# Nanobody substitutions against a DUF7344 domain

The target is a DUF7344 domain-containing protein from Halobacteria.

Target sequence: MTEFPITDNDGLVQSTCKTDEILRLLADASRRRVVVSLENVEKNRIHREQLAQRLALPHEDETISGWERALHYIHLPLLADTGLIEYDRQEGTIRHYHCERLSDVLAAVDPE

Starting nanobody (VHH), numbered sequentially along the chain: EVQLVESGGGLVQAGGSLRLSCVASGITISDNLMAWYRQPPGNERDWVATIFRDITLYADSVKGRFTVSRDNAKNTLYLQMNSLEPEDTATYYCWDVDNKIWGQGTLVTVSS

The two are predicted to dock like this:
Amino acid sequence: MTEFPITDNDGLVQSTCKTDEILRLLADASRRRVVVSLENVEKNRIHREQLAQRLALPHEDETISGWERALHYIHLPLLADTGLIEYDRQEGTIRHYHCERLSDVLAAVDPE
Amino acid sequence: EVQLVESGGGLVQAGGSLRLSCVASGITISDNLMAWYRQPPGNERDWVATIFRDITLYADSVKGRFTVSRDNAKNTLYLQMNSLEPEDTATYYCWDVDNKIWGQGTLVTVSS
């Protein structure tokens, strides 16, 4: 079973992931949007409120408060369990990591 | 020579069925991340389905109507397309994401 490294900005391996785990994570279309938005953040950190704003802003029928709840209770905990992010629930801060295999899976599943 | 060759396309009436095949040569696809894409006339390629081991994912537009599968003994990827609609008219491509190889495509035309 092939494992792929999850690395920080300095290339230090923090953990590993498997292709099947990533696919199960990305089966949810909303969670794919979360992951794409995180990959577009220039720094490796973002606050939950800022992420919710990025997700809701282009879509009139979505709200920042709705995204904040979905992120806090559903998406960020699941992403943190895989090691793709660290999520501080008290501060609302997210640190995201790099995984080349994630990019491969996003290309093989509608990333938009 | 390494290649993917799609076949099974053709003209079919709405409500009909087709099975597409994608035969790989020069590489083994049994544990590869594989996808089907389609390109409607005059449009960009759209994701259709993805398979890795026992995990399958589908675009919403084809979910419940299309089934992706693989026969490892024949080194072949399949797309079973049921309940075809005119909007399914496209050239269908298989893609080996791991080796970054596209097939040449097979045309499916669904008449009303």

All structures and binding outcomes here are computational predictions, with no experimental support.

## The CDR loops and the target helices

The first candidate is L57F. In CDR2 of the starting sequence, Leu57 rests against target Ala27 and Val109. Predicted affinity for the target worsens. No reliable pose emerges, so the ring's contacts are unknown, though a rigid phenyl group may fit poorly where leucine sits. The starting design remains the parent sequence.

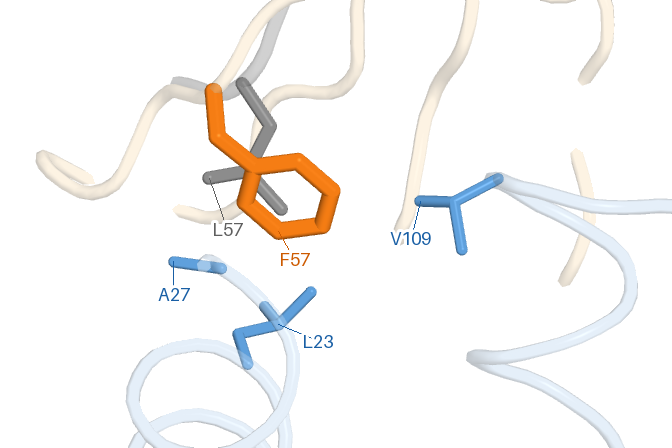
L57F beside target Leu23, Ala27 and Val109, with the old side chain in gray, the new one in orange and target residues in blue. In every panel, a dashed line is a polar contact in that particular model; the text counts only contacts that most of the models share.

Next is L33I+R53Y+V97L, one substitution in each CDR. Leu33 contacts target Leu23, Val105 and Ala108, Arg53 grazes target Met1, and Val97 lies against target Asp104 and Ala108. Binding after these substitutions is predicted to be stronger, and the candidate becomes the parent sequence.

Ile33 now meets target Thr19 and Leu23, Tyr53 settles against target Met1, and Leu97 only brushes target Arg101, Asp104, Val105 and Ala108. In the framework, Tyr37 moves its hydrogen bond from the backbone of target Ala107 to that of Ala108, while Trp47 loses its own bond to that backbone and its contact with target Asp110. Better nonpolar packing at positions 33 and 53 could explain the gain, but this candidate cannot separate the substitutions.

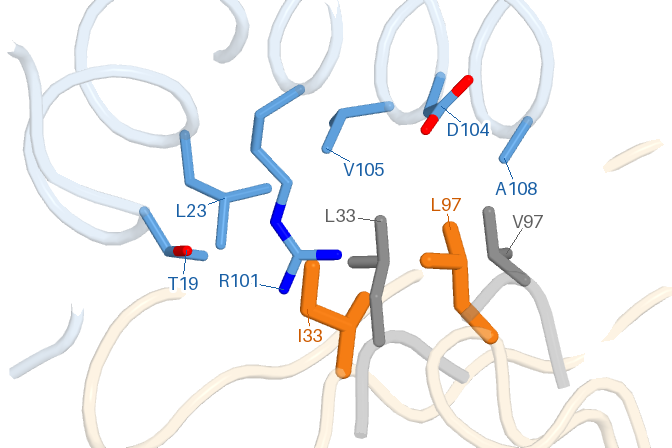
L33I and V97L among target Thr19, Leu23, Arg101, Asp104, Val105 and Ala108.

L97F revisits CDR3, where Leu97 lightly touches target Arg101, Asp104, Val105 and Ala108. Carrying L97F, the binder is improved in predicted binding relative to the parent sequence. Phe97 makes firm contact with target Asp104, Val105 and Ala108. Its broad, flat ring probably covers a stretch of helix that leucine only skims, helped by the room that the small alanine leaves. L97F is carried forward, joining L33I+R53Y+V97L in the lineage of the parent sequence.

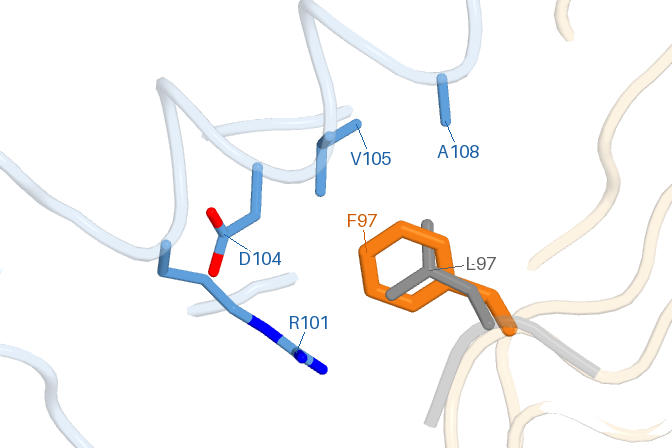
L97F near target Arg101, Asp104, Val105 and Ala108.

## CDR1 and CDR2 around target Leu23

N32L+I33L+F52Y alters both loops. Asn32 has no lasting contact with the target, Ile33 touches target Thr19 and Leu23, and Phe52 spans target Met1, Thr19, Asp20 and Leu23. Placed in the parent sequence, these substitutions shift predicted binding very unfavorably.

Leu32 also stays clear of the target, Leu33 keeps the isoleucine's partners and adds target Arg101, and Tyr52 retains those of phenylalanine. Framework Tyr37 gains packing against target Ala108. These contacts do not explain the decline, and no single substitution can be blamed from this candidate. The parent sequence stays.

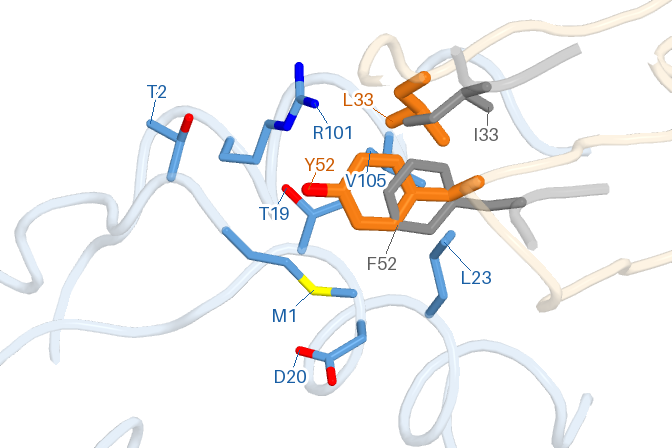
F52Y and I33L, with target residues including Met1, Thr19, Asp20, Leu23 and Arg101.

Y53R+D54E+L57V lies entirely within CDR2. Tyr53 leans on target Met1, Asp54 forms a salt bridge with target Arg24, and Leu57, in the current parent sequence, nestles against target Leu23, Leu26 and Ala27. Predicted affinity worsens sharply, and the candidate is dropped. The model cannot place it with confidence. Arginine removes an aromatic surface, glutamate holds the negative charge farther out, and valine shortens a nonpolar side chain. Any of these could contribute.

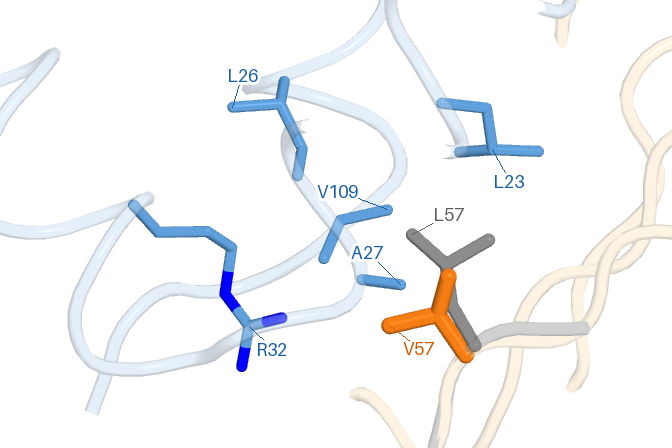
L57V near target Leu23, Leu26, Ala27, Arg32 and Val109.

I33P+F52V+I55L changes residues that share target Leu23. Besides that leucine, Ile33 contacts target Thr19, Phe52 contacts target Met1, Thr19 and Asp20, and Ile55 contacts target Asp20 and Arg24. Binding after the substitutions is predicted to be much weaker, so the parent sequence is kept. No dependable complex is found. Proline constrains the backbone, valine is much smaller than phenylalanine, and leucine branches differently from isoleucine. Together they may dismantle the nonpolar cover over target Leu23, although their separate effects are unresolved here.

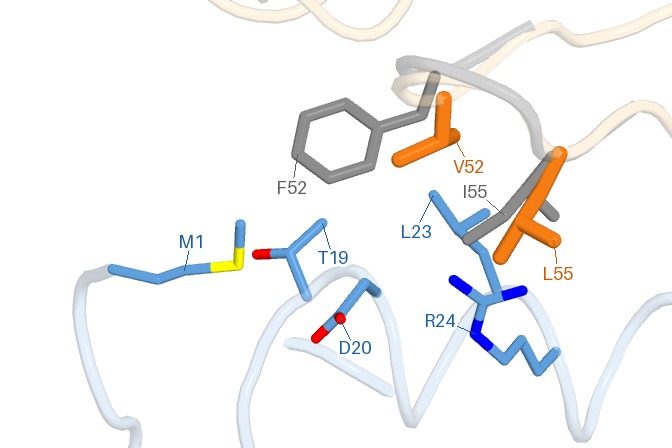
F52V and I55L, with the variant laid onto the parent's pose beside target Met1, Thr19, Asp20, Leu23 and Arg24.

L57I exchanges one isomer for another where Leu57 meets target Leu23, Leu26 and Ala27. Carrying it, the binder is severely impaired in predicted binding, and the parent sequence stands. Ile57 retains target Ala27 but loses both leucines. Isoleucine branches at the beta carbon, next to the backbone, whereas leucine forks one carbon farther out. That more distant fork seems to be what reaches the target's leucines, so equal size and similar hydrophobicity are not enough.

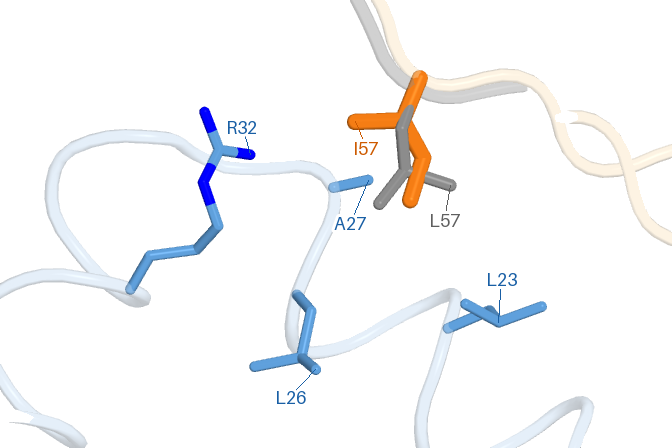
L57I beside target Leu23, Leu26, Ala27 and Arg32.

## Positions 97 and 55 and their helical partners

F97S puts a small polar residue where Phe97 covers target Asp104, Val105 and Ala108. In the parent sequence, it shifts predicted binding unfavorably and is not retained.

Ser97 makes only glancing contact with target Asp104 and Ala108, and the binder moves. Its Asp31 gains a backbone hydrogen bond to target Arg101, and Ile33 trades target Thr19 for Arg101 and Asp104. Phe52 loses target Met1 and Thr19. The ring at 97 therefore appears to help hold the whole nanobody in position, in addition to burying surface locally.

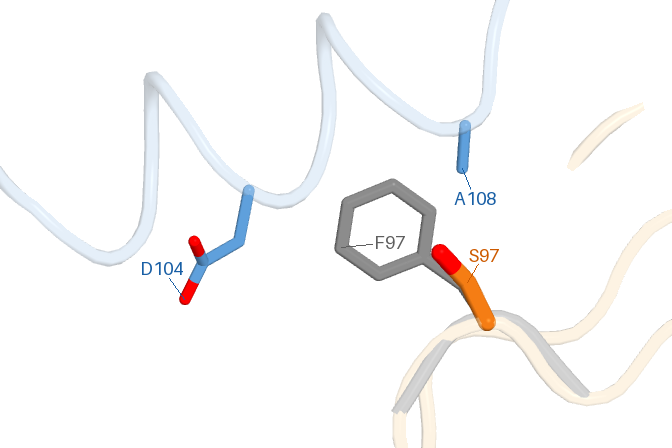
F97S near target Asp104 and Ala108, with the parent binder laid onto the new pose.

I55M introduces an unbranched, flexible side chain where Ile55 lies along target Asp20, Leu23 and Arg24. Predicted affinity worsens greatly, leaving the parent sequence in place.

The binder adopts a different pose, with Met55 against target Ile22, Leu23 and Val105. Ile33 leaves target Thr19 for Arg101, Asp104 and Val105, and Phe52 again comes off target Met1 and Thr19. Methionine finds nonpolar partners, but the arrangement as a whole fares worse. Isoleucine's compact shape may be what keeps CDR2 in register with this helix.

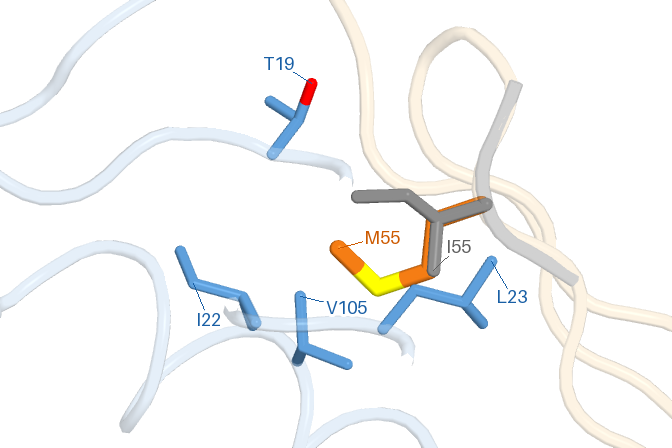
I55M near target Thr19, Ile22, Leu23 and Val105, with the parent binder laid onto the new pose.

F97I keeps a hydrophobic residue at the site where Phe97 meets target Asp104, Val105 and Ala108. Binding after F97I is predicted to be far weaker, and it is set aside. Ile97 reaches only target Ala108, so it probably lacks the length and breadth to cover the patch. It costs more than serine does, which shows that hydrophobicity alone does not order the outcomes here.

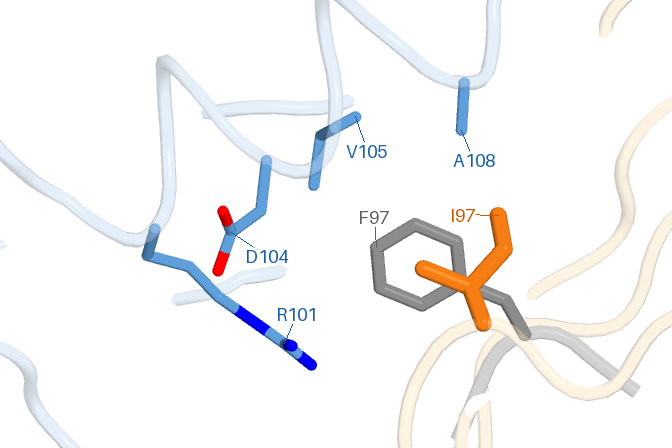
F97I beside target Arg101, Asp104, Val105 and Ala108.

F97N places an amide at the same site, replacing the ring that lies over target Asp104, Val105 and Ala108. Relative to the parent sequence, this binder is heavily impaired in predicted binding and is not carried forward.

Asn97 hydrogen-bonds to the backbone of target Asp104 and touches Ala108. The pose moves much as it does with serine: Asp31 gains a backbone hydrogen bond to target Arg101, and Ile33 swaps target Thr19 for Arg101 and Asp104. Phe52 loses target Met1 and Asp20. The new polar contacts apparently cannot replace the ring's packing.

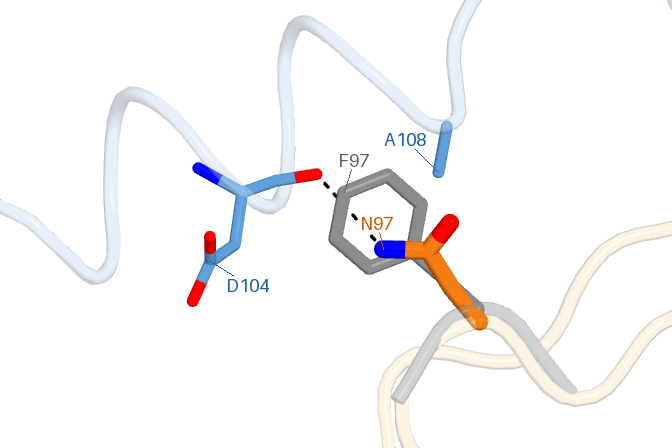
F97N near target Asp104 and Ala108, with the parent binder laid onto the new pose.

## Charged and nonpolar contacts across the loops

D54W replaces the CDR2 aspartate that pairs with target Arg24. Placed in the parent sequence, it shifts predicted binding strongly for the worse and is discarded. The prediction settles on no trustworthy pose. Tryptophan can stack against arginine in some settings, but here it removes the complementary charge and adds considerable bulk. Either change might disrupt this part of the loop.

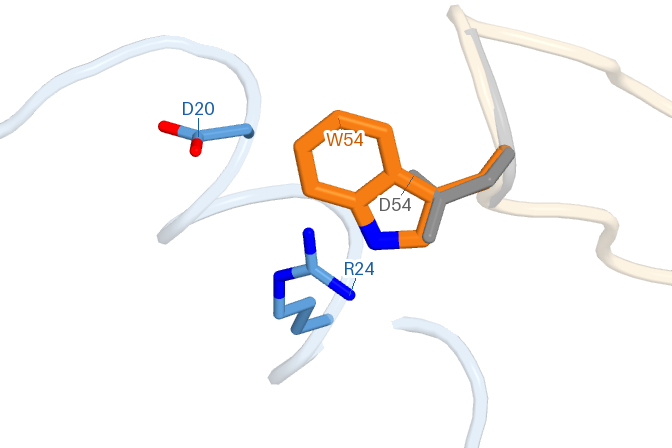
D54W near target Asp20 and Arg24, with the variant laid onto the parent's pose.

I55F brings a ring to the spot where Ile55 contacts target Asp20, Leu23 and Arg24. Predicted affinity falls steeply, and the parent sequence is unchanged.

Phe55 holds no consistent contact, and the binder is displaced. Phe52 and Tyr53 both lose target Met1, and Tyr37 loses its hydrogen bond to the backbone of target Ala108. Thr50 bonds to that backbone instead, while Ile33 picks up target Arg101 and Leu57 picks up target Val109. The ring that suits position 97 seems unable to fit the space at 55.

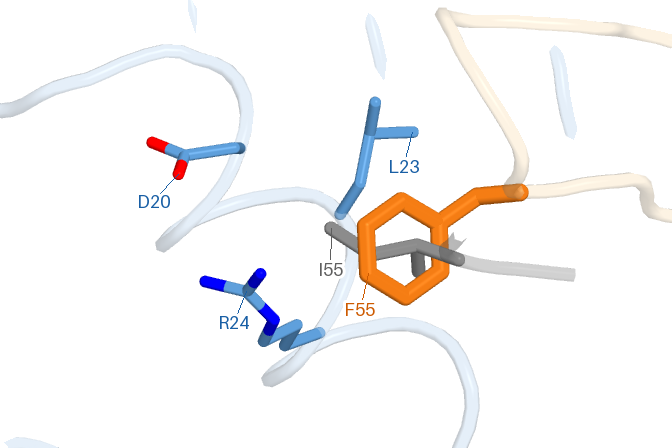
I55F beside target Asp20, Leu23 and Arg24.

I33L alone restores the starting residue in CDR1, where Ile33 touches target Thr19 and Leu23. Binding after I33L is predicted to be much weaker, so isoleucine stays.

Leu33 keeps both partners and adds target Arg101. Trp47 gains contact with target Ala108, and Lys100 forms a salt bridge with target Asp104. However, the Tyr37 hydrogen bond to the target Ala108 backbone disappears, as does the bridge from Asp54 to target Arg24. Isoleucine may seat the binder in a way that supports those more distant interactions. The result suggests that L33I contributes to the earlier gain, and that its reversal could by itself account for the decline with N32L+I33L+F52Y.

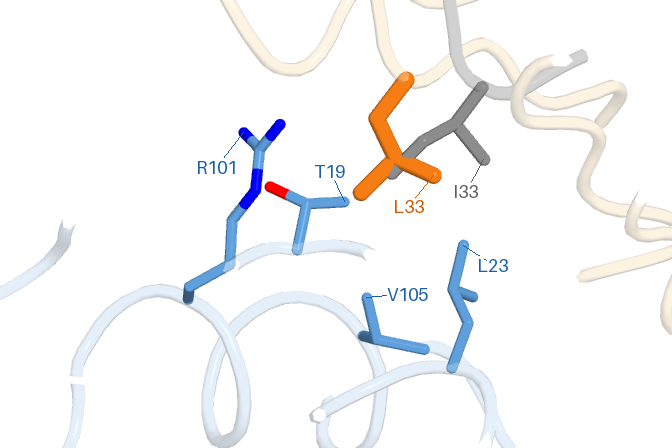
I33L among target Thr19, Leu23, Arg101 and Val105.

I33P+Y58F+F97Y involves all the CDRs. Ile33 contacts target Thr19 and Leu23, Tyr58 just brushes target Arg32, and Phe97 rests on target Asp104, Val105 and Ala108. With these substitutions, the binder is greatly impaired in predicted binding, and the parent sequence is retained. Its placement on the target is uncertain. Proline at 33 is a plausible cause, given how sensitive that position is, but the hydroxyl removed at 58 and the one added at 97 cannot be judged separately.

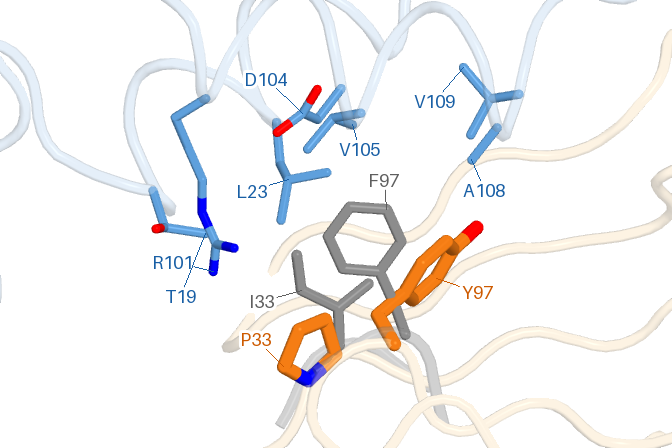
F97Y and I33P, with the variant laid onto the parent's pose near target residues including Thr19, Leu23, Asp104, Val105 and Ala108.

D98P changes the CDR3 aspartate that forms a salt bridge with target Arg101. In the parent sequence, it shifts predicted binding very unfavorably and is not adopted. No credible bound arrangement is obtained. Proline removes the charge and restricts the backbone immediately after Phe97, so the loss could reflect the missing bridge, a distorted loop or both.

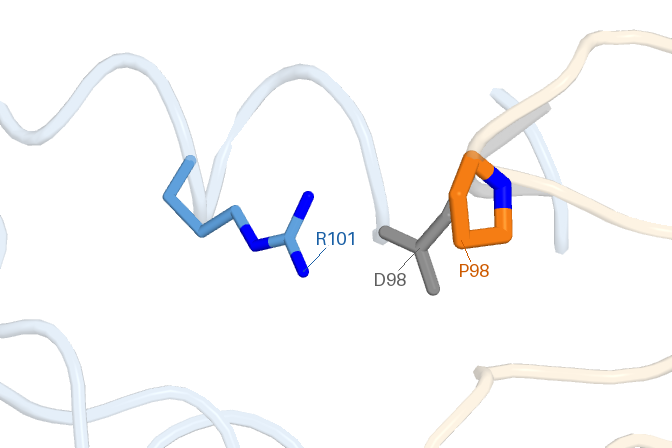
D98P near target Arg101, with the variant laid onto the parent's pose.

F52W+L57R+F97V alters hydrophobic residues in CDR2 and CDR3. Phe52 contacts target Met1, Thr19, Asp20 and Leu23; Leu57 contacts target Leu23, Leu26 and Ala27; and Phe97 contacts target Asp104, Val105 and Ala108. Predicted affinity worsens by a wide margin, and the parent sequence stays. The model gives no convincing pose. Tryptophan may crowd its site, arginine brings a charge to a nonpolar patch near target Arg32, and valine gives up the reach of the ring. Their shares in the loss are unknown.

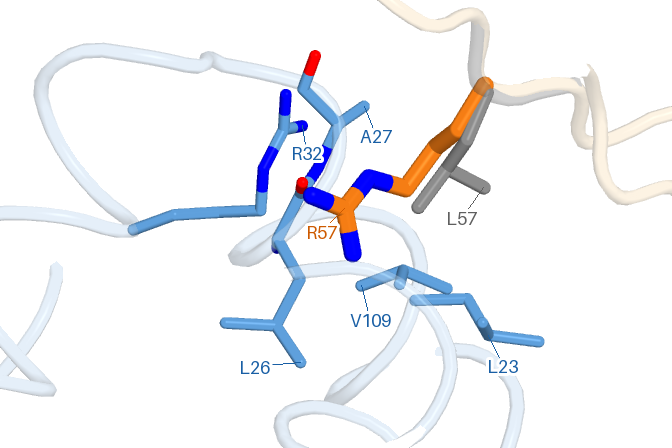
L57R near target Leu23, Leu26, Ala27, Arg32 and Val109, with the variant laid onto the parent's pose.

I55L alone moves the branch point of the side chain that meets target Asp20, Leu23 and Arg24. Binding after I55L is predicted to be far weaker, and it is not kept. The binder cannot be positioned reliably. With methionine and phenylalanine also faring poorly, the site appears to depend on isoleucine's beta-branched shape. This substitution could be enough to explain the earlier loss with I33P+F52V+I55L.

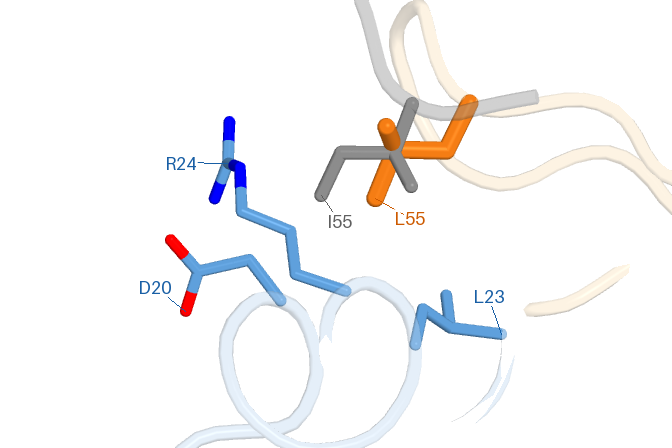
I55L beside target Asp20, Leu23 and Arg24.

## The complex and the target's preferences

The best design overall carries L33I+R53Y+V97F relative to the start. Its predicted binding is far better than that of the starting nanobody, and its interface is modelled with confidence.

Final sequence: EVQLVESGGGLVQAGGSLRLSCVASGITISDNIMAWYRQPPGNERDWVATIFYDITLYADSVKGRFTVSRDNAKNTLYLQMNSLEPEDTATYYCWDFDNKIWGQGTLVTVSS

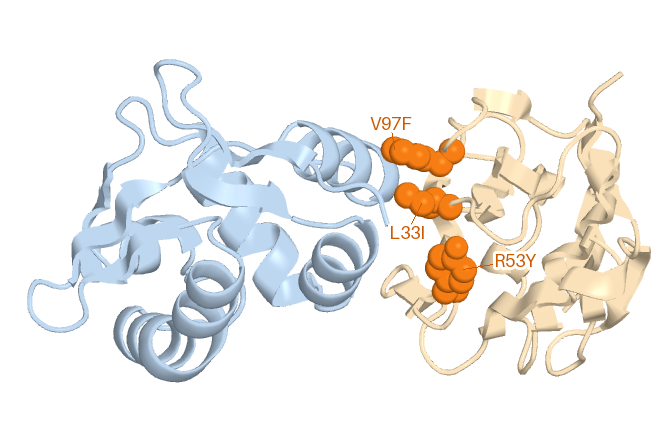
The whole final complex, with the target in pale blue, the binder in pale orange and the side chains that differ from the start as orange spheres.

The predictions favor a closely fitted nonpolar cluster around target Leu23, made of binder Ile33, Phe52, Ile55 and Leu57. Branching matters: positions 33 and 55 prefer isoleucine to leucine, while 57 prefers leucine to isoleucine. Phe52 and Tyr53 both contact target Met1, though neither position is tested alone.

Over target Asp104, Val105 and Ala108, the predictions favor phenylalanine at binder position 97, ahead of leucine, isoleucine, serine and asparagine. They also favor keeping aspartates at 54 and 98, opposite target Arg24 and Arg101, although the replacements tried alone change shape as well as charge. The framework adds a hydrogen bond from Tyr37 to the target Ala108 backbone and a contact between Trp47 and target Val109.

The changes to avoid, on these predictions, are isomer swaps within the cluster, phenylalanine at 55 or 57, methionine at 55, a smaller side chain at 97, tryptophan at 54 and proline at 98. New contacts do not appear to compensate when the nanobody slips from the pose that holds the cluster, Phe97 and the salt bridges in place together.